# Antibody variants against 6-carboxy-5,6,7,8-tetrahydropterin synthase

The target was bacterial 6-carboxy-5,6,7,8-tetrahydropterin synthase.

Target sequence: MYELTIIAEFEAAHRLPEYPGKCCRLHGHNWKVEVTIAGTKLNKQGMVIDFREFKSAVGKVIDQLDHYYLNELEAFQEVYPTAENIAKYIYDKLNDHPSFTDASDLNVRCITVWESPRSAVKYCPGE

Starting Fv, numbered sequentially along each chain: VH: EVQLVESGAEVKKPGSSVKVSCKASGGTFISFVISWVRQAPGQGLEWMGRIFPILGSTRYAQKFQGRVTITADESTSTAYMELSSLRSEDTAVYYCARGSREFFGHVMAYWGQGTTVTVSS VL: QSALTQPASVSGSLGQSVTISCTGTSSDGDYFNSVSWYQQHPGKAPNLMIYDSTRASGVSNRFSGSKSGNTASLTISGLQAEDEADYYCSSRTFDGIIVFGGGTKLTVL

Computed backbone of the complex, before any changes:
């Protein structure tokens, strides 16, 4: 089994209305996202997936979050844009991407969302 | 209605600096990216950089790193682009542009009218 | 650094269709995800026409955008005199730098 990881970043504003302190006010972060996928088969070039294709898929999801006020997005009308819910959003969107539609061999393993350099949430469904 | 109004034309000497303003109206200022794009006479569009005002974060094209400074003033809903150490090849029209909620934040949906900067001795 | 390559000029007759290409490079890990298209008439600011395949508000359905592999295409059907302009593609690098193609002058014959 091979695990592949890329790191992406986005800048976005959010607020958490029910949380005491400065988080209940509008503020921004430079969010770091680590995406880990797993696969067991290699293609003809000896790769699980071309990193260009992997980065393209992640980039499309990151573009949906980058430079937004997250609370205004449709995805965050029923849940607050916490690091947990952002990680789940990214996971769900990546699993809908054509590169990952066959989960028997290639699957998204974990999404890690860093709200700050020292604080992150890791979302690993199935474990 | 989103509107971007830039400051008036400027004539500058080589070695000086220019600061172009971009006043935004018709929306929440701090939550949209403001980009700066220039166009020399007869040439194409050239992205210079951008600011995300809520973070105060900036990103600059490599060509302009060290000469360009982009700032924003929330109280006046105005972004600024300052270009230093001017040369004749900096003669261009300078545009500001803003993102929208309909497209990704980096997409330049709204444009100012452009500011002509002429650098001559 | 990846660059966006456009033809310098294209031409078409009134009522016909033309396609303007925009080809990205894959060097430096920068990937050609989504492309925006801008129209610019002489002496005017650029106008956003299309992002990916989505038209900006007020843009005629004669304009359509598509992408296949590393090439995006802007297709203008039913050419009209006012379509004569410069057209620029633009994309974002993975690290957040915006790049423009060199521009394509469309001449309507």
């Amino acid at each position: 089994m091979y695990e592949l990881t890329i790191i992406a970043e986005f800048e976005a504003a959010h607020r958490l209305p029910e949380y005491p302190g400065k988080c209940c006010r509008l503020h921004g972060h430079n969010w770091k996202v680590e995406v880990t996928i797993a696969g067991t088969k290699l293609n003809k070039q000896g790769m699980v997936i071309d990193f260009r294709e992997f980065k393209s898929a992640v980039g499309k999801v990151i573009d949906q979050l980058d430079h937004y006020y997250l609370n205004e997005l449709e995805a965050f009308q029923e849940v607050y844009p916490t690091a947990e819910n952002i990680a789940k959003y990214i996971y769900d969107k990546l699993n809908d991407h054509p590169s990952f539609t066959d989960a028997s061999d290639l699957n998204v393993r974990c999404i890690t969302v860093w709200e700050s350099p020292r604080s992150a949430v890791k979302y690993c469904p199935g474990e | 209605e989103v509107q971007l109004v830039e400051s008036g034309a400027e004539v500058k000497k080589p070695g000086s600096s220019v600061k172009v303003s971009c006043k935004a109206s018709g929306g929440t200022f701090i939550s949209f990216v403001i980009s700066w794009v220039r166009q020399a006479p007869g040439q194409g569009l050239e992205w210079m950089g951008r600011i995300f005002p809520i973070l105060g974060s900036t990103r600059y094209a490599q060509k302009f790193q060290g000469r360009v400074t982009i700032t924003a003033d929330e109280s006046t809903s105005t972004a600024y682009m300052e270009l230093s150490s001017l040369r004749s090849e900096d003669t261009a029209v300078y545009y500001c542009a803003r993102g929208s909620r309909e497209f990704f934040g980096h997409v330049m949906a709204y444009w100012g009218q452009g500011t002509t900067v002429t650098v001559s001795s | 650094q990846s660059a966006l390559t456009q033809p310098a000029s294209v031409s078409g007759s009134l009522g016909q269709s033309v396609t303007i290409s925009c080809t990205g490079t894959s060097s430096d890990g920068d990937y050609f995800n989504s492309v925006s298209w801008y129209q610019q008439h002489p002496g005017k600011a650029p106008n956003l026409m299309i992002y990916d395949s989505t038209r900006a508000s007020g843009v005629s359905n004669r304009f359509s955008g598509s992408k296949s592999g590393n090439t995006a295409s802007l297709t203008i059907s039913g050419l009209q005199a006012e379509d004569e302009a410069d057209y620029y593609c633009s994309s974002r690098t993975f690290d957040g730098i915006i790049v423009f193609g060199g521009g394509t002058k469309l001449t309507v014959l």

All structures and binding effects were computed, not measured, and the predictions may be mistaken.

## 1. VL F94Y

VL F94Y left predicted affinity about the same. In CDR-L3, phenylalanine rested against target A8 and K55. Tyrosine kept both contacts and reached target I7, hydrogen-bonding to its backbone. The new bond may only have repaid the cost of taking the hydroxyl out of water. The starting design remained the current lead.

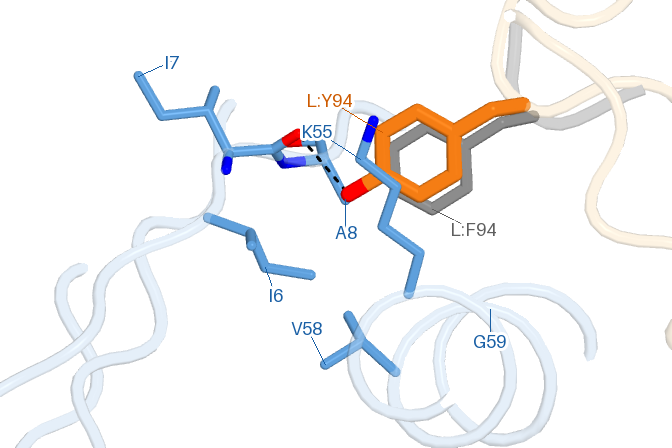
VL F94Y, with the old side chain gray, the new one orange, and target residues including I7, A8 and K55 blue. Each close-up shows one of several predicted models, with close polar atoms joined by dashes; the discussion ignores those that don't recur across predictions.

## 2. VH I30F/F52N

With VH I30F/F52N, the modelled interaction became far weaker. VH I30 in CDR-H1 had only grazed target L26, whereas VH F52 in CDR-H2 lay against target E11, A12 and H67. The mutant could not be placed reliably on the target. Losing the ring at VH 52 was a plausible cause, but neither mutation was tested alone.

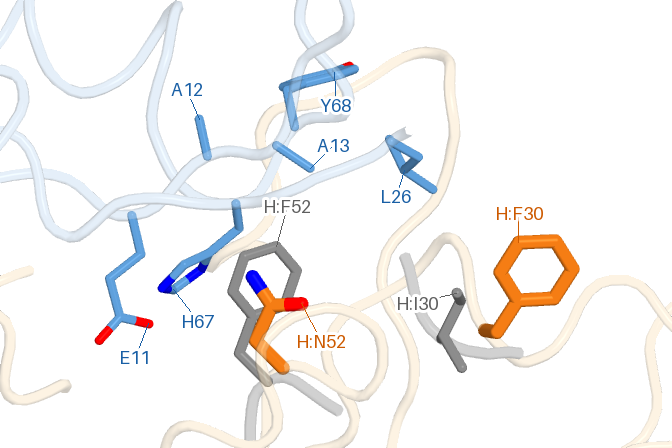
VH I30F/F52N with target residues including E11, A12, L26 and H67.

## 3. VH L55Y/F104Y

VH L55Y/F104Y sharply lowered predicted affinity. VH L55 in CDR-H2 had fitted against target E11, G28 and H29, while VH F104 in CDR-H3 met target D63 and Q64 and made a backbone hydrogen bond to Y68. Either site may have lacked room for tyrosine, though the mutant's binding mode was too uncertain to tell.

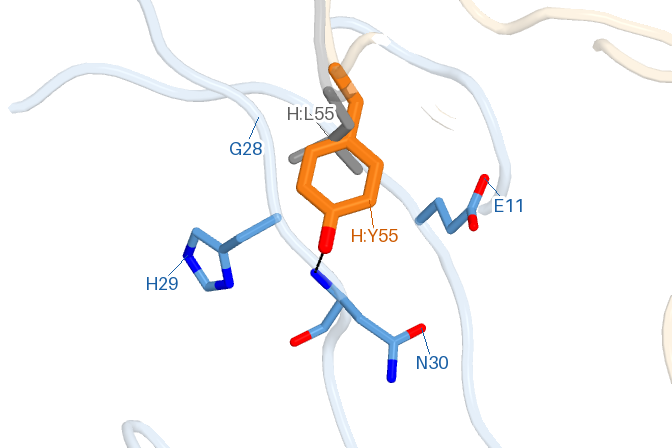
VH L55Y with target E11, G28, H29 and N30.

## 4. VH F104A

VH F104A raised predicted affinity and became the current lead. Alanine gave up the contact with target Q64, but still touched target D63 and kept the backbone hydrogen bond to Y68, which needed no ring. The bulky hydrophobic group may have cost more than it contributed beside this polar stretch of the target.

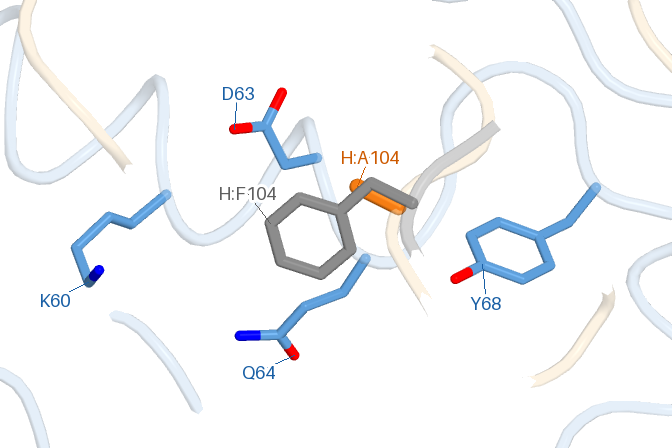
VH F104A beside target K60, D63, Q64 and Y68.

## 5. VH F103W/G105R

Adding VH F103W/G105R made little difference to the modelled interaction, and the pair was not kept. Tryptophan preserved the CDR-H3 backbone hydrogen bond to target Y68. Where glycine had made only glancing contacts, arginine lay along target H67 and Y68 and hydrogen-bonded to the H67 backbone. VL N33 also gained a bond to the target G59 backbone. However, VH F52 lost target A12, and VH I54 lost target H27 and G28, possibly cancelling the gains.

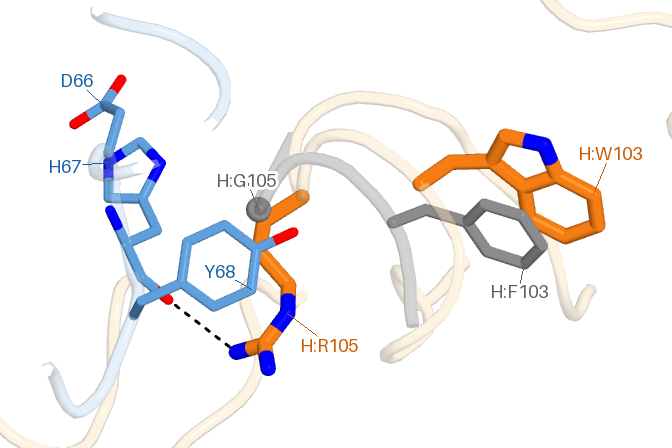
VH F103W/G105R with target D66, H67 and Y68.

## 6. VH S100T

VH S100T had about the same predicted affinity as the current lead and was set aside. This CDR-H3 serine only brushed target Y68, and threonine made no lasting contact, so its extra methyl group apparently found nothing to engage.

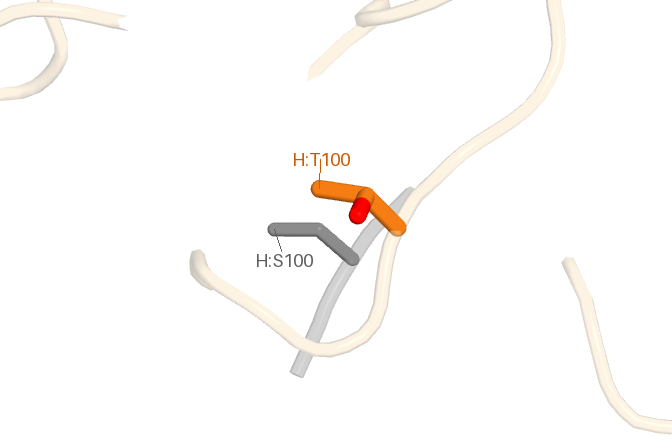
VH S100T, with no target residue near enough to draw.

## 7. VH S31I

The modelled interaction grew stronger with VH S31I. Serine in CDR-H1 had scarcely reached target H67 and Y69, whereas isoleucine settled against target L26 and Y69. A branched hydrocarbon probably suited this leucine and aromatic ring better than a small hydroxyl did. VL F94 also gained contact with target I7. The mutation joined VH F104A in the current lead.

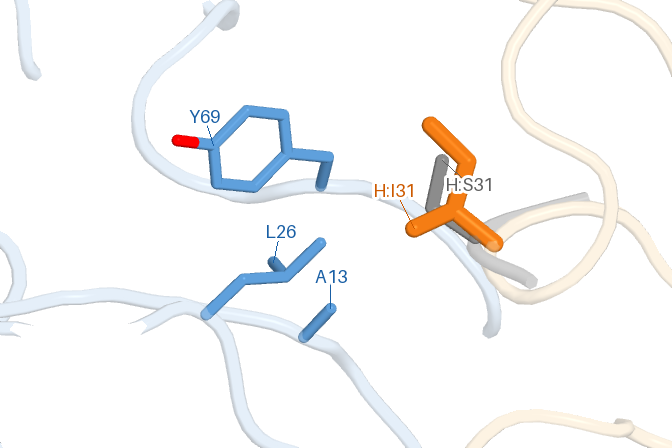
VH S31I beside target A13, L26 and Y69.

## 8. VL D30Y

After VL D30Y, predicted affinity was essentially unchanged, and the current lead stood. The CDR-L1 aspartate had only marginal contact with target R52. Despite its greater reach, tyrosine merely skimmed target R52 and S56.

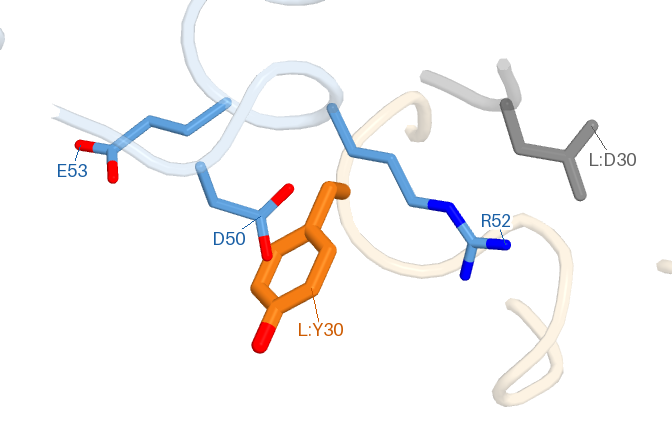
VL D30Y with target D50, R52 and E53, the old binder overlaid on the new pose.

## 9. VH E102L

VH E102L weakened the modelled interaction. Glutamate in CDR-H3 had lightly touched target Y68, and leucine found no stable partner. Elsewhere, VL F94 lost target I7. These small contact changes did not clearly explain the result, although trading a charge for an unpartnered hydrophobic group may have been unfavorable.

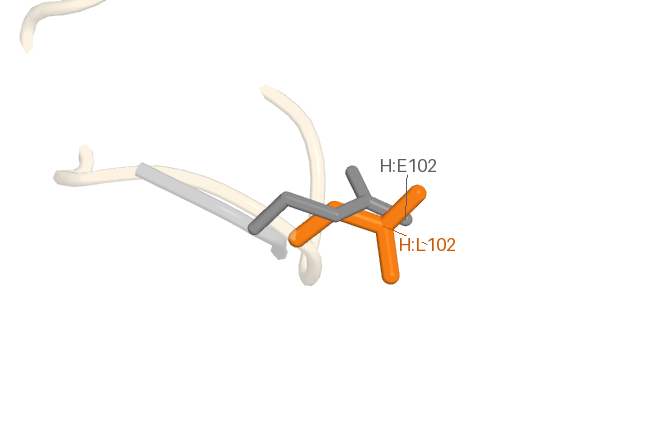
VH E102L, with no target residue within drawing range.

## 10. VH I54V

Shortening a CDR-H2 side chain with VH I54V kept predicted affinity roughly level. Valine held target H27 and G28 and exchanged L26 for A13, while VH I30 picked up target L26. VL Y31 and N33 lost contact with target S56 and K60, respectively. The contacts seemed redistributed without net benefit, and isoleucine stayed.

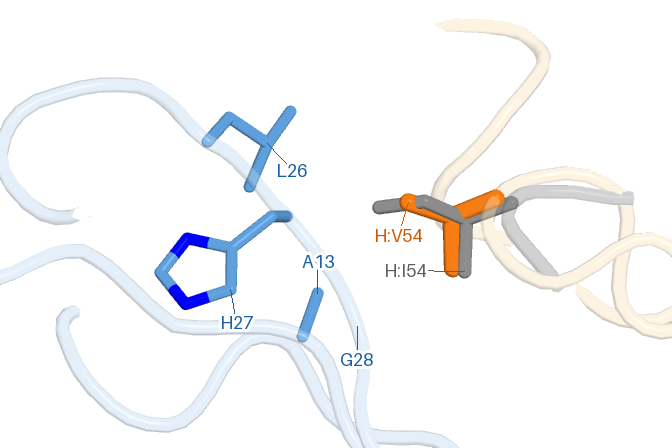
VH I54V with target A13, L26, H27 and G28.

## 11. VL D30L

VL D30L neither strengthened nor weakened the modelled interaction appreciably and was not adopted. Aspartate's faint contact with target R52 gave way to no persistent contact at all. Acidic, aromatic and aliphatic residues had now fared alike here, suggesting that the position contributed little.

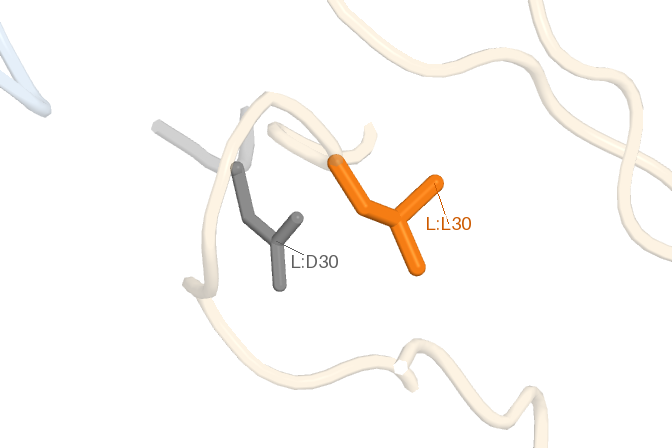
VL D30L, with no target residue close enough to show.

## 12. VH L55I/A104F

Predicted affinity fell with VH L55I/A104F. Isoleucine touched target E11, G28 and H29 just as leucine had, and VH I54 gained target A13. The restored phenylalanine kept the backbone hydrogen bond and pressed against target D63, Q64 and Y68. More contact therefore did not help. The result agreed with the preference for alanine in mutant 4, though the altered branching at VH 55 could also have mattered.

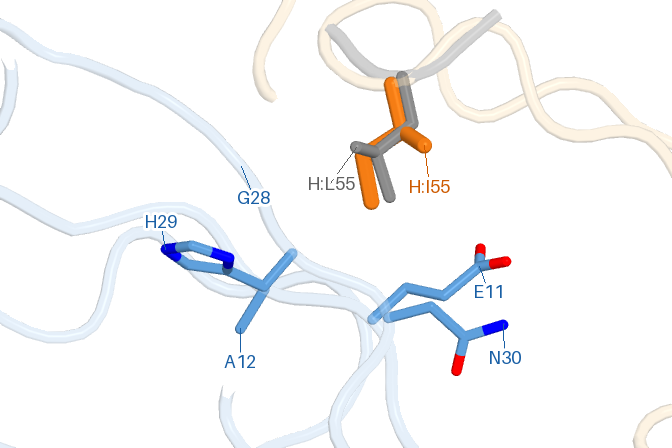
VH L55I with target residues including E11, G28 and H29.

## 13. VH I54M and VL D52K

Combining VH I54M with VL D52K gave much lower predicted affinity. Methionine retained isoleucine's contacts and added target A13. In CDR-L2, lysine abolished the salt bridge to target K60 and found no other partner. VH R59 gained a salt bridge to target E9, but VH I31 lost target Y69 and VH F52 lost target A12. Reversing the charge near target K60 was a likely contributor, although its effect was not isolated.

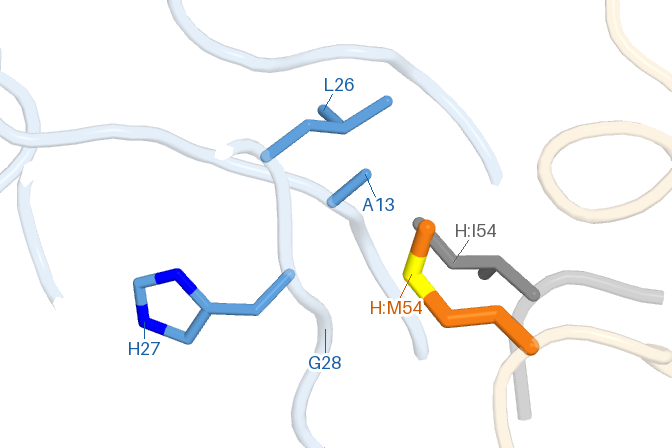
VH I54M beside target A13, L26, H27 and G28.

## 14. VH I31A/F103V

The VH I31A/F103V mutant had a weaker modelled interaction than the current lead. Alanine still touched target Y69 but no longer reached L26, and valine preserved the backbone hydrogen bond to target Y68. VH I30 and I54 gained target L26 and A13, respectively, while VL F94 lost target I6 and I7. This fitted a preference for a larger hydrophobic residue at VH 31, without excluding a role for the ring at VH 103.

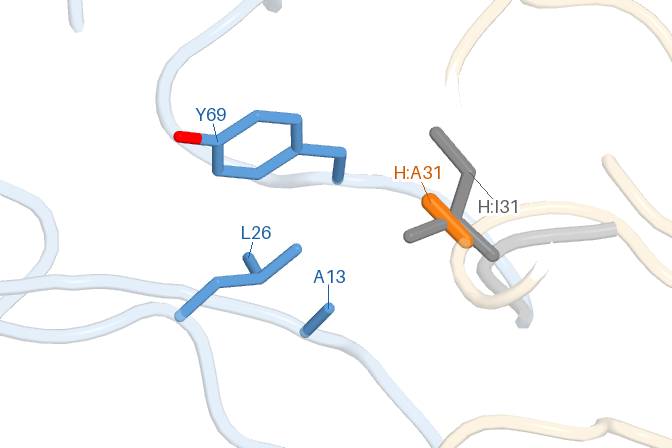
VH I31A with target A13, L26 and Y69.

## 15. VL Y31F/N33P

VL Y31F/N33P gave higher predicted affinity, and both CDR-L1 mutations entered the current lead. Tyrosine had contacted target S56 and G59, whereas phenylalanine lay against target R52 and E53. Proline gave up asparagine's hydrogen bond to the target S56 backbone, kept K60 and added G59. VL S34 gained a hydrogen bond to target D63. A stiffer, less polar loop may have fitted this helix better, but neither mutation could be credited separately.

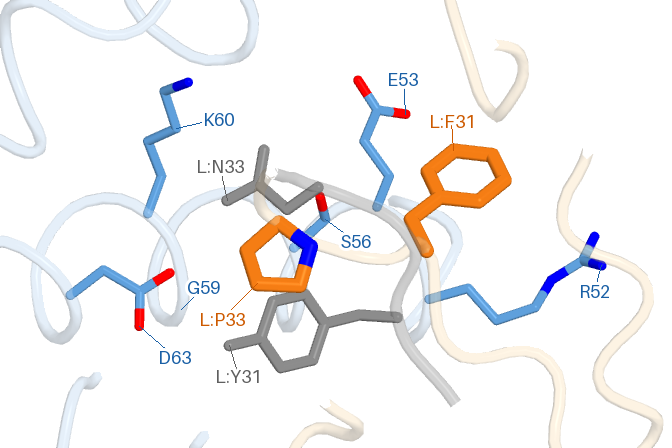
VL Y31F/N33P with target R52, E53, S56, G59, K60 and D63.

## 16. VL D52Y/F94V

VL D52Y/F94V greatly weakened the modelled interaction. Tyrosine touched and hydrogen-bonded to target K60, but could not supply aspartate's salt bridge. Valine lost the hold that phenylalanine had on target I6, I7, A8 and K55, probably for lack of reach. Either loss, or both, could have been responsible.

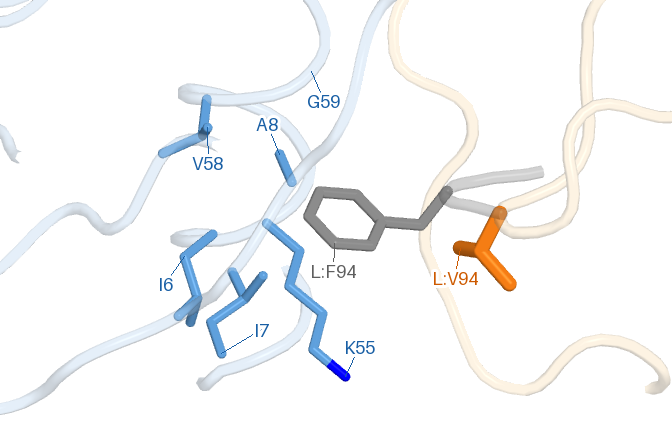
VL F94V with target residues including I6, I7, A8 and K55.

## 17. VH I30V

Predicted affinity hardly moved with VH I30V, so the current lead was retained. Isoleucine had only fleeting contact with target L26, and the shorter valine had no steady partner. There was apparently little to lose.

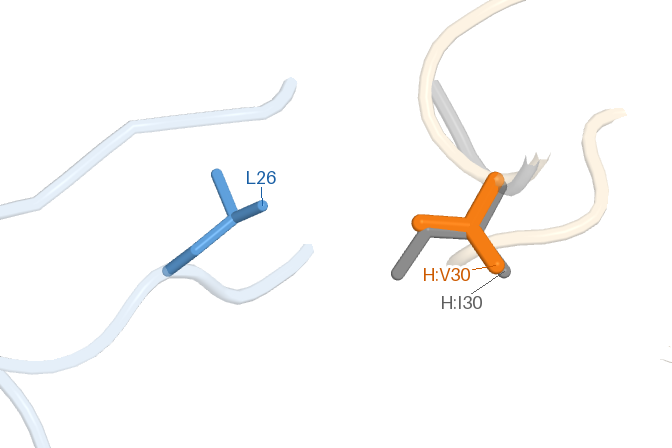
VH I30V with target L26.

## What this target wants from a binder

The best design was mutant 15, carrying VH S31I/F104A and VL Y31F/N33P. Its predicted affinity was far higher than the starting design's, and its interface was modelled with confidence.

Final sequence: VH: EVQLVESGAEVKKPGSSVKVSCKASGGTFIIFVISWVRQAPGQGLEWMGRIFPILGSTRYAQKFQGRVTITADESTSTAYMELSSLRSEDTAVYYCARGSREFAGHVMAYWGQGTTVTVSS VL: QSALTQPASVSGSLGQSVTISCTGTSSDGDFFPSVSWYQQHPGKAPNLMIYDSTRASGVSNRFSGSKSGNTASLTISGLQAEDEADYYCSSRTFDGIIVFGGGTKLTVL

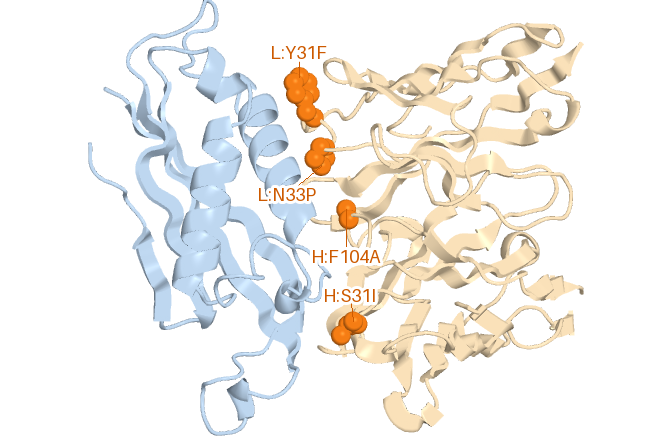
The final complex, with the target pale blue, the binder pale orange, and side chains that differ from the start as orange spheres.

In VH, the predictions favored a sizeable hydrophobic residue at 31, against target A13, L26 and Y69, and a small one at 104, beside target D63. CDR-H3 used backbone hydrogen bonds to target D66 and Y68. VH F52, I54 and L55 covered target E11, A12, L26 to H29 and H67, with valine tolerated at VH 54. VH R50 and S57 bonded to target E11, and VH R101 paired with target E72, though these positions were never varied.

In VL, the predictions favored F31 and P33 together along the target helix, where VL S34 and R92 engaged target D63. They also pointed to an acid at VL 52 opposite target K60, and an aromatic ring at VL 94 against target I6 to A8 and K55.

The predictions argued against leucine at VH 102. With less certainty, because the mutations came in pairs, they also disfavored removing the VL 52 acid, losing the rings at VH 52 or VL 94, and placing tyrosines at VH 55 and 104. Single mutations at the peripheral VH 30, VH 100 and VL 30 offered no predicted gain.